User: What is the target, and where does the binder sit on it?

The target sequence: MGKYESPYLALGSDGIKALVDHFYDLMDNAPKYKALREMHAVDLSSVRGKLTDYLIGWMGGPQIYLEKYGSVCMTGPHESFRIGTKERDLWVACMYESMESMDVDDEVQLMLRKPLARLADAVRNTH

The starting binder: LRTKKQRIEFFYKFKEKREKAVKAIIKAHGGKMTNEEIFEAAGEFFLEYMKENAKQDNESMKQE

Folding the sequences together gives this model.
Amino acid sequence: MGKYESPYLALGSDGIKALVDHFYDLMDNAPKYKALREMHAVDLSSVRGKLTDYLIGWMGGPQIYLEKYGSVCMTGPHESFRIGTKERDLWVACMYESMESMDVDDEVQLMLRKPLARLADAVRNTH
Amino acid sequence: LRTKKQRIEFFYKFKEKREKAVKAIIKAHGGKMTNEEIFEAAGEFFLEYMKENAKQDNESMKQE
């Protein structure tokens, strides 16, 4: 039986923001994520905010993204190209590394790993 | 073409459906699901929402 009923209760809005910030910092700076970085605009500020709002709701918090944008689909910013399995895997790996670098509780990481992979695959396939 | 308000209302209707479905799954397991299993099950219904929401959007299925 886990310590937390949801990842949002474990991380909070501030924790999820930090997770997203670490994710994009890794994407910007680590050579292994270069292909993933090249799919994004030079300025990451908009996608940081959007992903933060999205994950807050997805993890069990308030539906900030839905209220702002009227949908919970993230495919619009990436519409100009199809995301392949390589890019999906890099996205997932980068997110896992972000959780590890923040020392997110192992139990919370286990709760998130499979659902994050499923989410990334579903976003890739909605087009 | 749905309005923003209609899209938000659709999400919350679907969320209510999801909550009922998850409760039924927990009951079928004798109330013995872990929080990890419950979060995973809720995630599966979120994926169903994405599919149904896309069906509801005629010409405007994509954000931006």
């Amino acid at each position: 039986m886990g310590k937390y009923e949801s990842p949002y209760l474990a991380l909070g809005s501030d924790g999820i923001k930090a997770l997203v910030d670490h994710f994009y910092d890794l994407m910007d700076n680590a050579p292994k994520y270069k292909a993933l970085r090249e799919m994004h605009a030079v300025d990451l500020s908009s996608v940081r905010g959007k992903l933060t709002d999205y994950l807050i709701g997805w993890m069990g918090g308030p539906q900030i993204y839905l209220e702002k944008y009227g949908s919970v689909c993230m495919t619009g910013p990436h519409e100009s190209f199809r995301i392949g399995t390589k890019e999906r895997d890099l996205w997932v790996a980068c997110m896992y590394e972000s959780m590890e670098s923040m020392d997110v509780d192992d139990e919370v990481q286990l709760m998130l790993r499979k659902p994050l992979a499923r989410l990334a695959d579903a976003v890739r396939n909605t087009h | 073409l749905r309005t923003k308000k209609q899209r938000i209302e659709f999400f919350y209707k679907f969320k209510e459906k999801r909550e009922k479905a998850v409760k039924a799954i927990i009951k079928a397991h004798g109330g013995k699901m872990t929080n990890e299993e419950i979060f995973e099950a809720a995630g599966e219904f979120f994926l169903e929402y994405m599919k149904e929401n896309a069906k509801q959007d005629n010409e405007s299925m994509k954000q931006e």

Reply: The target is a hemoglobin from Gammaproteobacteria. Its site is mostly helical, with a hydrophobic patch around Trp58, Met59, Met111 and Pro115, bordered by Lys114 and Arg118. The 64-residue minibinder covers that patch with its second helix and lays its first along the target's Gln63 to Val72. Every structure and effect described here is computed by prediction, not measured.

User: I need a binder at least as good as the start. Does p.Phe11Tyr/p.Gln63Leu clear that bar?

Reply: No, it is predicted to fall far short. Binder Phe11, in the first helix, rests against target Gln63, Leu66 and Val72, while the binder's own Gln63 has no stable contact. The mutant cannot be placed reliably. A hydroxyl may be unwelcome beside those nonpolar side chains, but neither swap is tested alone.

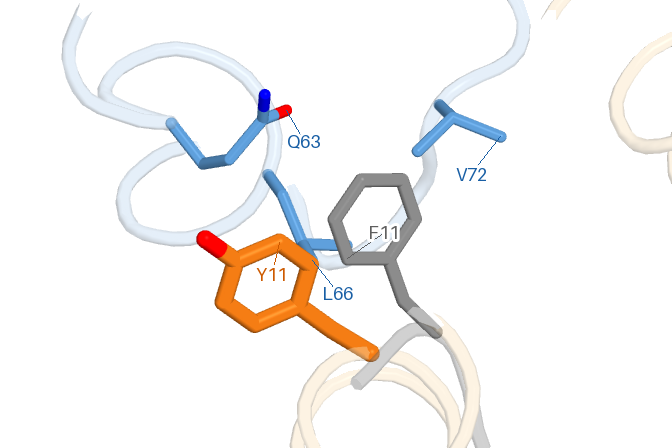
The p.Phe11Tyr swap, with the old side chain gray, the new one orange, and target Gln63, Leu66 and Val72 blue. The close-ups each come from a single predicted structure, whose polar contacts are dashed; the text goes by what most predictions agree on, which may be fewer bonds.

User: In what direction, if any, would p.Asn58Val move predicted binding?

Reply: Sharply downward. Binder Asn58, late in the second helix, has no consistent partner on the target, yet with valine the binding arrangement becomes uncertain. The contacts don't explain this.

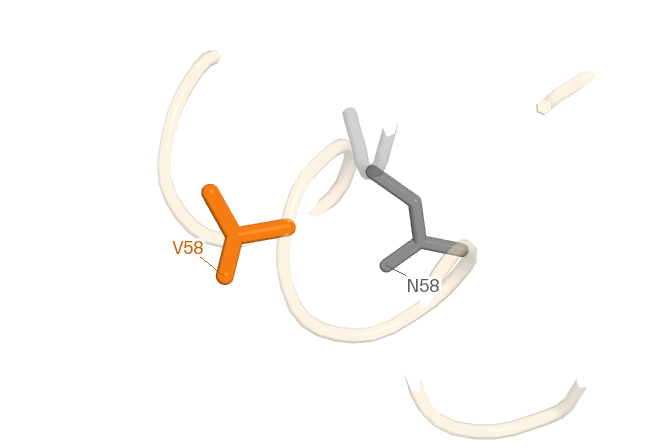
The p.Asn58Val swap overlaid on the earlier pose, with no target residue near enough to draw.

User: Following p.Gly43Ser, how does the binder compare with the start?

Reply: It is predicted to bind better, so this mutant becomes the working design. Gly43, in the binder's second helix, makes no lasting contact, whereas serine reaches target Trp58. A small side chain may fill spare room there, and serine also generally suits a helix better than glycine does.

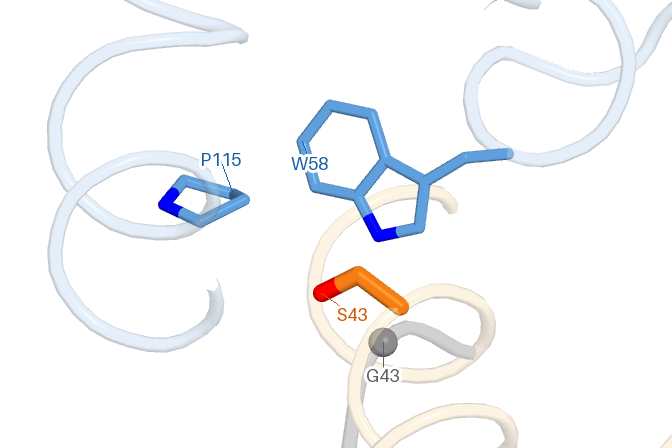
The p.Gly43Ser swap with target Trp58 and Pro115.

User: Is p.Lys15Leu an improvement over the working design?

Reply: No, it is a large predicted step backward. Lys15, in the binder's first helix, only grazes target Gln63, and the leucine mutant has no dependable placement. So faint a contact hardly accounts for the loss.

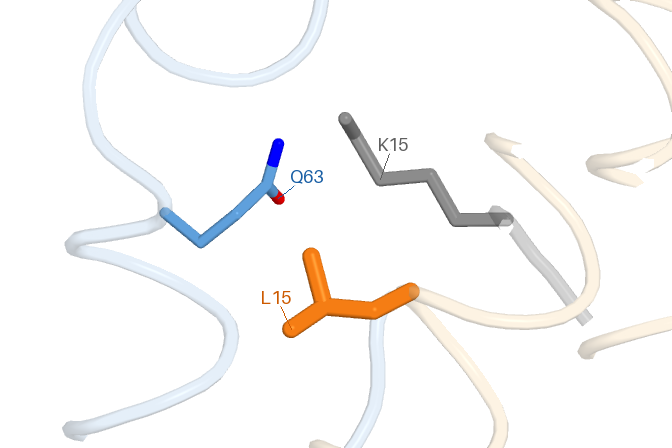
The p.Lys15Leu swap overlaid on the earlier pose, beside target Gln63.

User: Does p.Asp57Leu at least match the working design?

Reply: No, the prediction puts it far below. Asp57, in the binder's second helix, hydrogen-bonds to Ser71 in a target loop. Leucine's side chain cannot make that bond and finds no other partner. Binder Tyr49 and Ala54 also lose target Cys73, and binder Ile8 loses target Gly70, suggesting that the aspartate helps hold the binder along this loop.

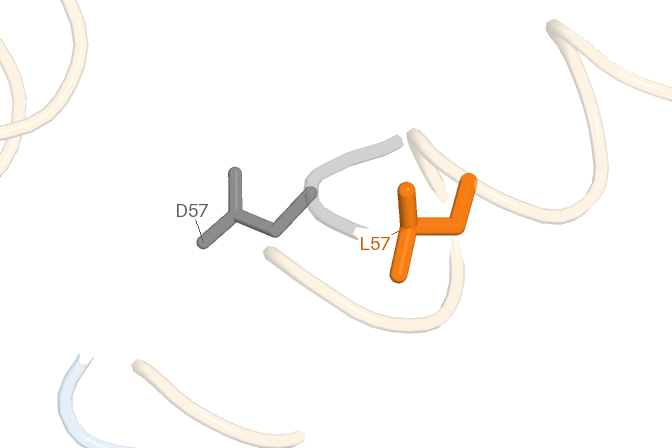
The p.Asp57Leu swap in the mutant's pose, with no target residue near enough to draw.

User: Which way, if any, does p.Phe39Glu move things?

Reply: Predicted binding goes steeply down. From the second helix, binder Phe39 nestles among target Pro7, Trp58, Met59, Met111 and Pro115. With glutamate, no trustworthy complex emerges, probably because a charge is costly to bury among nonpolar groups and the ring's broad surface is gone.

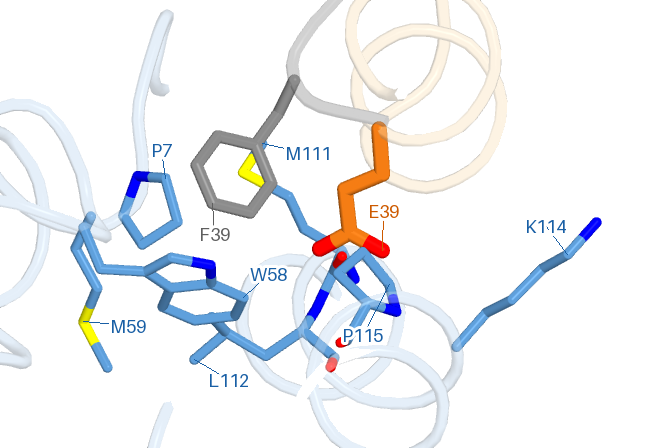
The p.Phe39Glu swap overlaid on the earlier pose, among target residues including Pro7, Trp58, Met59 and Met111.

User: And how does p.Phe39Leu compare with the working design?

Reply: It is predicted to bind much worse. Leucine keeps target Pro7, Met111 and Pro115 but misses Trp58 and Met59. The salt bridge from binder Glu40 to target Lys114 goes too, as do the contacts of binder Glu36 and Met61 with target Leu110 and Ser71. Being hydrophobic appears insufficient here without the ring's reach and shape.

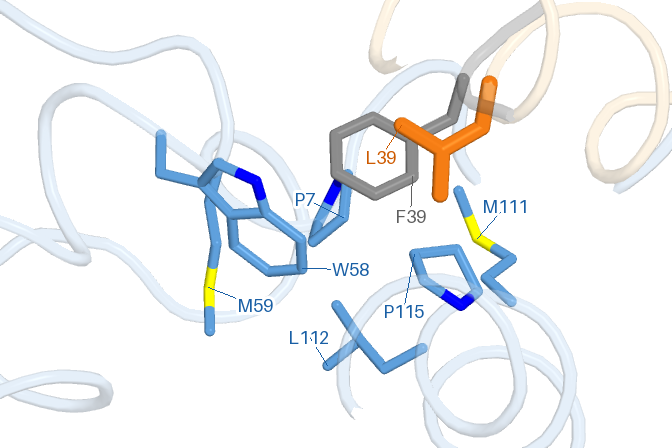
The p.Phe39Leu swap with target Pro7, Trp58, Met59, Met111, Leu112 and Pro115.

User: Is p.Arg7Val an improvement?

Reply: No, it is a major setback in the model. Arg7, in the binder's first helix, lies against target Gly70 and hydrogen-bonds to its backbone. The mutant's position is unresolved. Valine's short side chain has no hydrogen-bond donor and is less comfortable in a helix, either of which could matter.

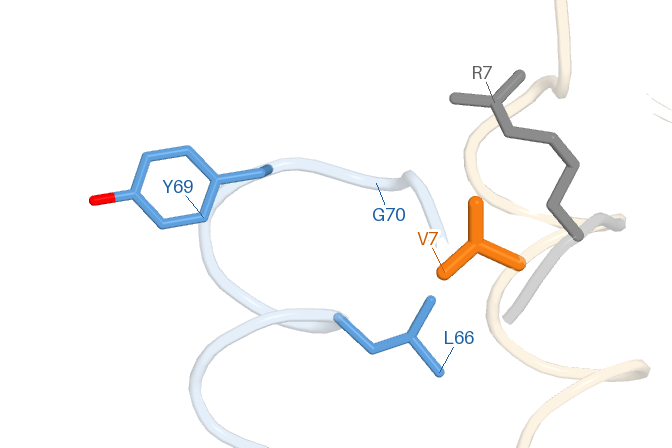
The p.Arg7Val swap with target Leu66, Tyr69 and Gly70.

User: Is p.Ile8Lys/p.Phe11Tyr at least as good as the working design?

Reply: No, it is predicted to miss by a wide margin. Binder Ile8 lies against target Leu66, Glu67 and Gly70, and lysine holds none of them. Binder Tyr11 keeps target Gln63 but gives up Leu66 and Val72. The binder shifts: its Lys4 loses hydrogen bonds to the backbone of target Glu67 and Lys68, while its Arg7, Phe10 and Phe14 pick up target Glu67, Leu66 and Gln63, respectively. Making this face of the first helix more polar seems to unseat it, though the blame cannot be divided.

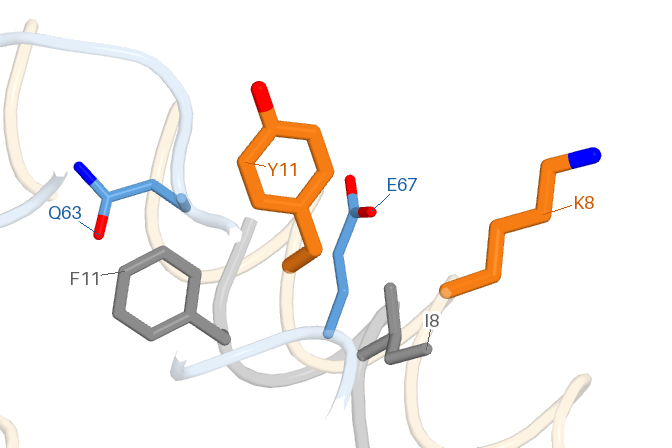
The p.Ile8Lys/p.Phe11Tyr swaps in the mutant's pose, with target Gln63 and Glu67.

User: In what direction, if any, would p.Thr34Ser/p.Glu44Asp take the design?

Reply: Predicted binding stays about level, and the swaps are not kept. Binder position 34, in the connecting loop, has no steady contact with either side chain. At binder position 44, aspartate preserves glutamate's salt bridge to target Arg118, which binder Glu40 now also touches. The shorter acid apparently suffices.

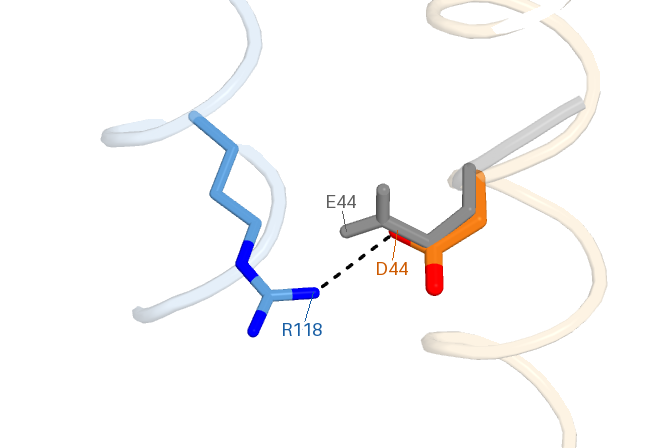
The p.Glu44Asp swap with target Arg118.

User: Following p.Met61Trp, how does the binder compare?

Reply: It is expected to bind worse than the working design. Met61, near the end of the binder's second helix, leans on target Ser71, and tryptophan loses that contact without gaining another. A flexible chain may fit beside this loop more easily than a bulky, rigid ring.

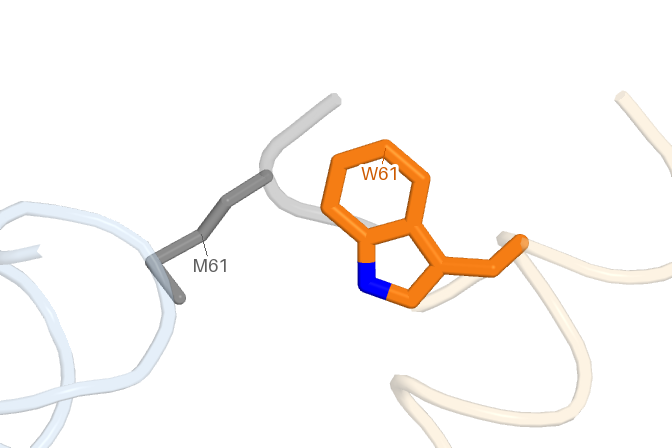
The p.Met61Trp swap in the mutant's pose, with no target residue near enough to draw.

User: Does p.Ile8Lys/p.Thr34Ser improve on the working design?

Reply: No, it is computed to be a long step backward, with no reliable docking arrangement. Binder Thr34 has no stable contact to lose, and serine there is tolerated alongside p.Glu44Asp. Suspicion therefore falls on losing binder Ile8's fit against target Leu66, Glu67 and Gly70, although that swap is not isolated.

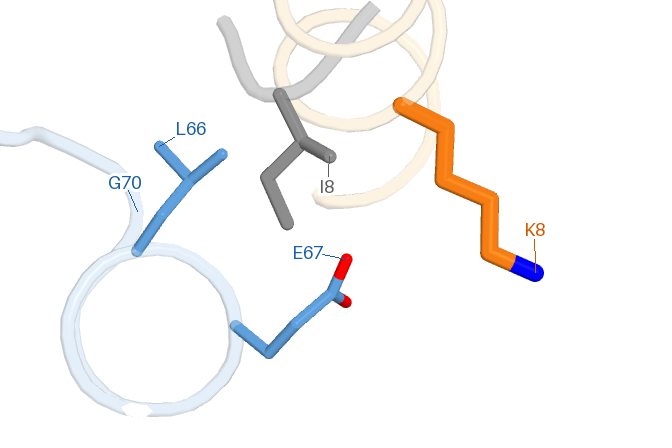
The p.Ile8Lys swap overlaid on the earlier pose, with target Leu66, Glu67 and Gly70.

User: Does p.Phe46Asn clear the bar set by the working design?

Reply: No, it falls far short in the prediction. Phe46, midway along the binder's second helix, presses against target Trp58 and Val72, whereas asparagine only brushes Trp58. Binder Ile8 and Leu47 also lose target Gly70 and Arg118, and binder Glu40 loses its salt bridge to target Lys114. A small polar amide probably cannot cover this hydrophobic surface.

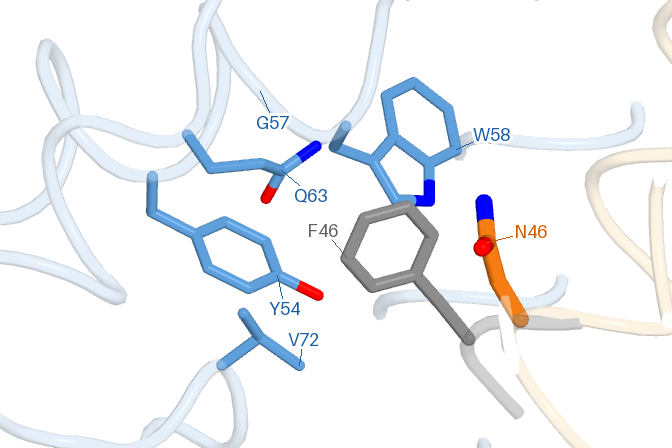
The p.Phe46Asn swap among target residues including Tyr54, Trp58 and Val72.

User: Which way, if any, would p.Ala41Leu/p.Asn58Val move predicted binding?

Reply: Strongly upward, and both swaps join Ser43 in the working design. Binder Asn58 only skims target Cys73, Thr75 and Gly76, while valine settles against Thr75, whose methyl group offers a plausible nonpolar partner. Binder position 41, also in the second helix, has no stable contact before or after. Binder Lys15 and Ser43 gain contacts with target Gln63 and Pro115, while binder Tyr49 loses target Cys73.

Since p.Asn58Val alone does badly in the starting design, its effect seems to depend on context. Leu41, Ser43 or both may help position the helix, but these mutants do not separate the contributions.

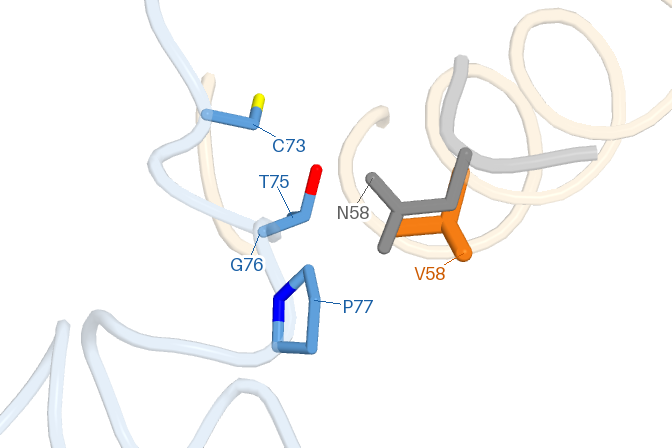
The p.Asn58Val swap with target Cys73, Thr75, Gly76 and Pro77.

User: How does p.Phe39Val compare with this new working design?

Reply: Its modelled binding is far worse. Binder Phe39 now touches target Leu112 as well as Pro7, Trp58, Met59, Met111 and Pro115, and with valine the binder finds no convincing position. Valine is presumably too small to span the patch, consistent with the leucine result.

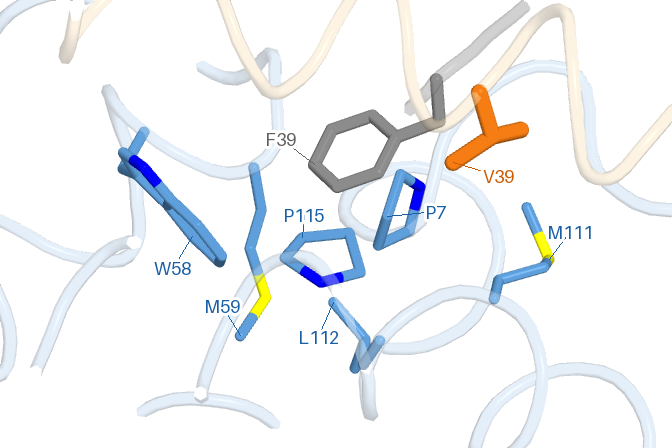
The p.Phe39Val swap with target Pro7, Trp58, Met59, Met111, Leu112 and Pro115.

User: Is p.Ile8Lys/p.Leu47Ile an improvement?

Reply: No, a large decline is predicted. Binder Lys8 loses target Gly70 but keeps Leu66 and Glu67, adding a salt bridge and a backbone hydrogen bond with the latter. Binder Ile47 retains target Arg118 and Leu119 and adds Ala122. Binder Ser43 trades target Pro115 for contact and a hydrogen bond with Trp58, while binder Lys15 and Glu36 lose target Gln63 and Leu110. These mixed changes don't readily explain the drop. Every mutant carrying Lys8 fares badly, though always with a second swap.

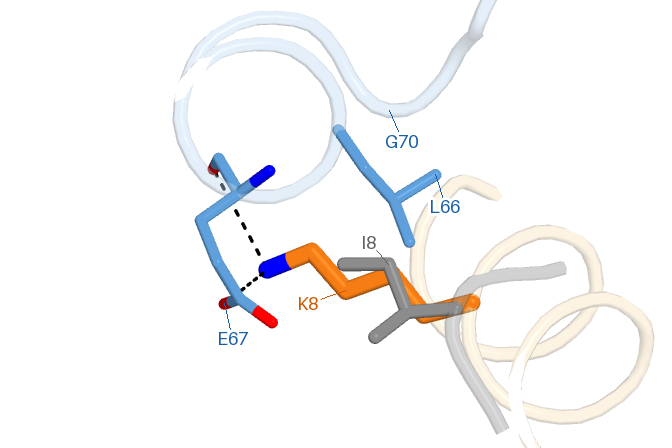
The p.Ile8Lys swap with target Leu66, Glu67 and Gly70.

User: Does p.Lys23Glu/p.Asp57Tyr at least equal the working design?

Reply: No, it is predicted to be far weaker. Position 23, in the binder's first helix, has no lasting contact with either charge. Binder Tyr57 loses aspartate's hydrogen bond and contact with target Ser71, and binder Lys15 and Ala54 lose target Gln63 and Cys73. The resemblance to p.Asp57Leu points to position 57, though the charge reversal may contribute.

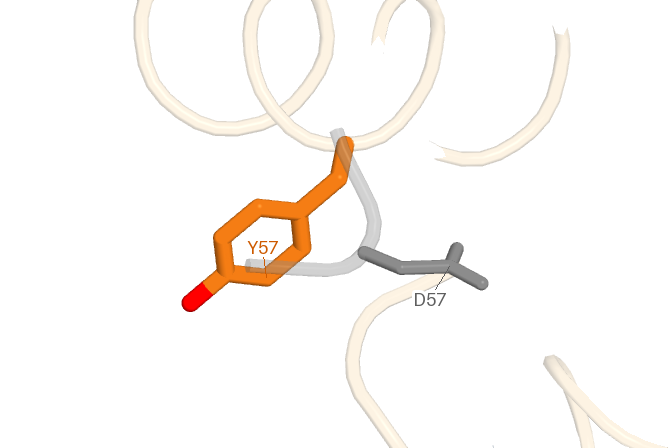
The p.Asp57Tyr swap in the mutant's pose, with no target residue near enough to draw.

User: Which design comes out best overall?

Reply: The one carrying p.Ala41Leu/p.Gly43Ser/p.Asn58Val, which is predicted to bind far better than the start and has a confidently modelled interface.

Its sequence: LRTKKQRIEFFYKFKEKREKAVKAIIKAHGGKMTNEEIFELASEFFLEYMKENAKQDVESMKQE

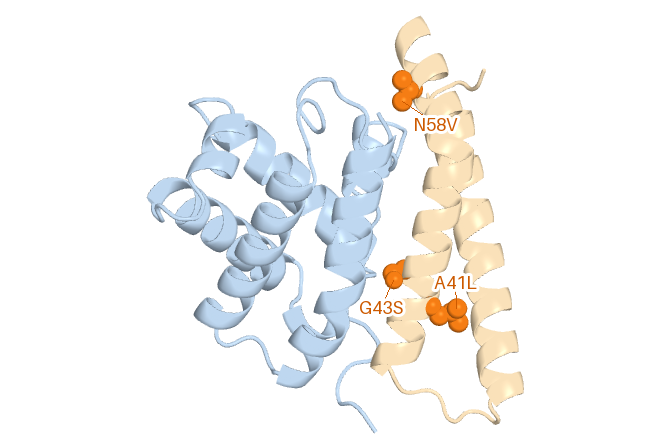
The whole final complex, with the target pale blue, the binder pale orange, and the side chains changed by p.Ala41Leu/p.Gly43Ser/p.Asn58Val as orange spheres.

User: So what does this target want from a binder?

Reply: The predictions favor large aromatic side chains on the second helix: Phe39 in the patch around target Trp58, Met59 and Met111, and Phe46 against target Tyr54, Trp58 and Val72. Between them, serine is preferred to glycine at 43, and with it present, Leu41 and Val58 are favored as a pair. On the first helix, they favor nonpolar Ile8 and Phe11 over target Leu66.

Around this core, the favored design uses polar groups. Binder Lys4 and Arg7 hydrogen-bond to the target backbone, binder Asp57 bonds to target Ser71 with Met61 alongside, and acids at binder positions 40 and 44 pair with target Lys114 and Arg118. Either acid appears acceptable at 44.

The predictions argue against smaller or polar replacements for Phe39 and Phe46, added polarity at 8 and 11, hydrophobic replacements for Arg7, Lys15 or Asp57, and tryptophan at 61. They also caution against judging by contacts alone, since a residue with little contact can matter greatly, and a mutant with a new salt bridge can still fare worse.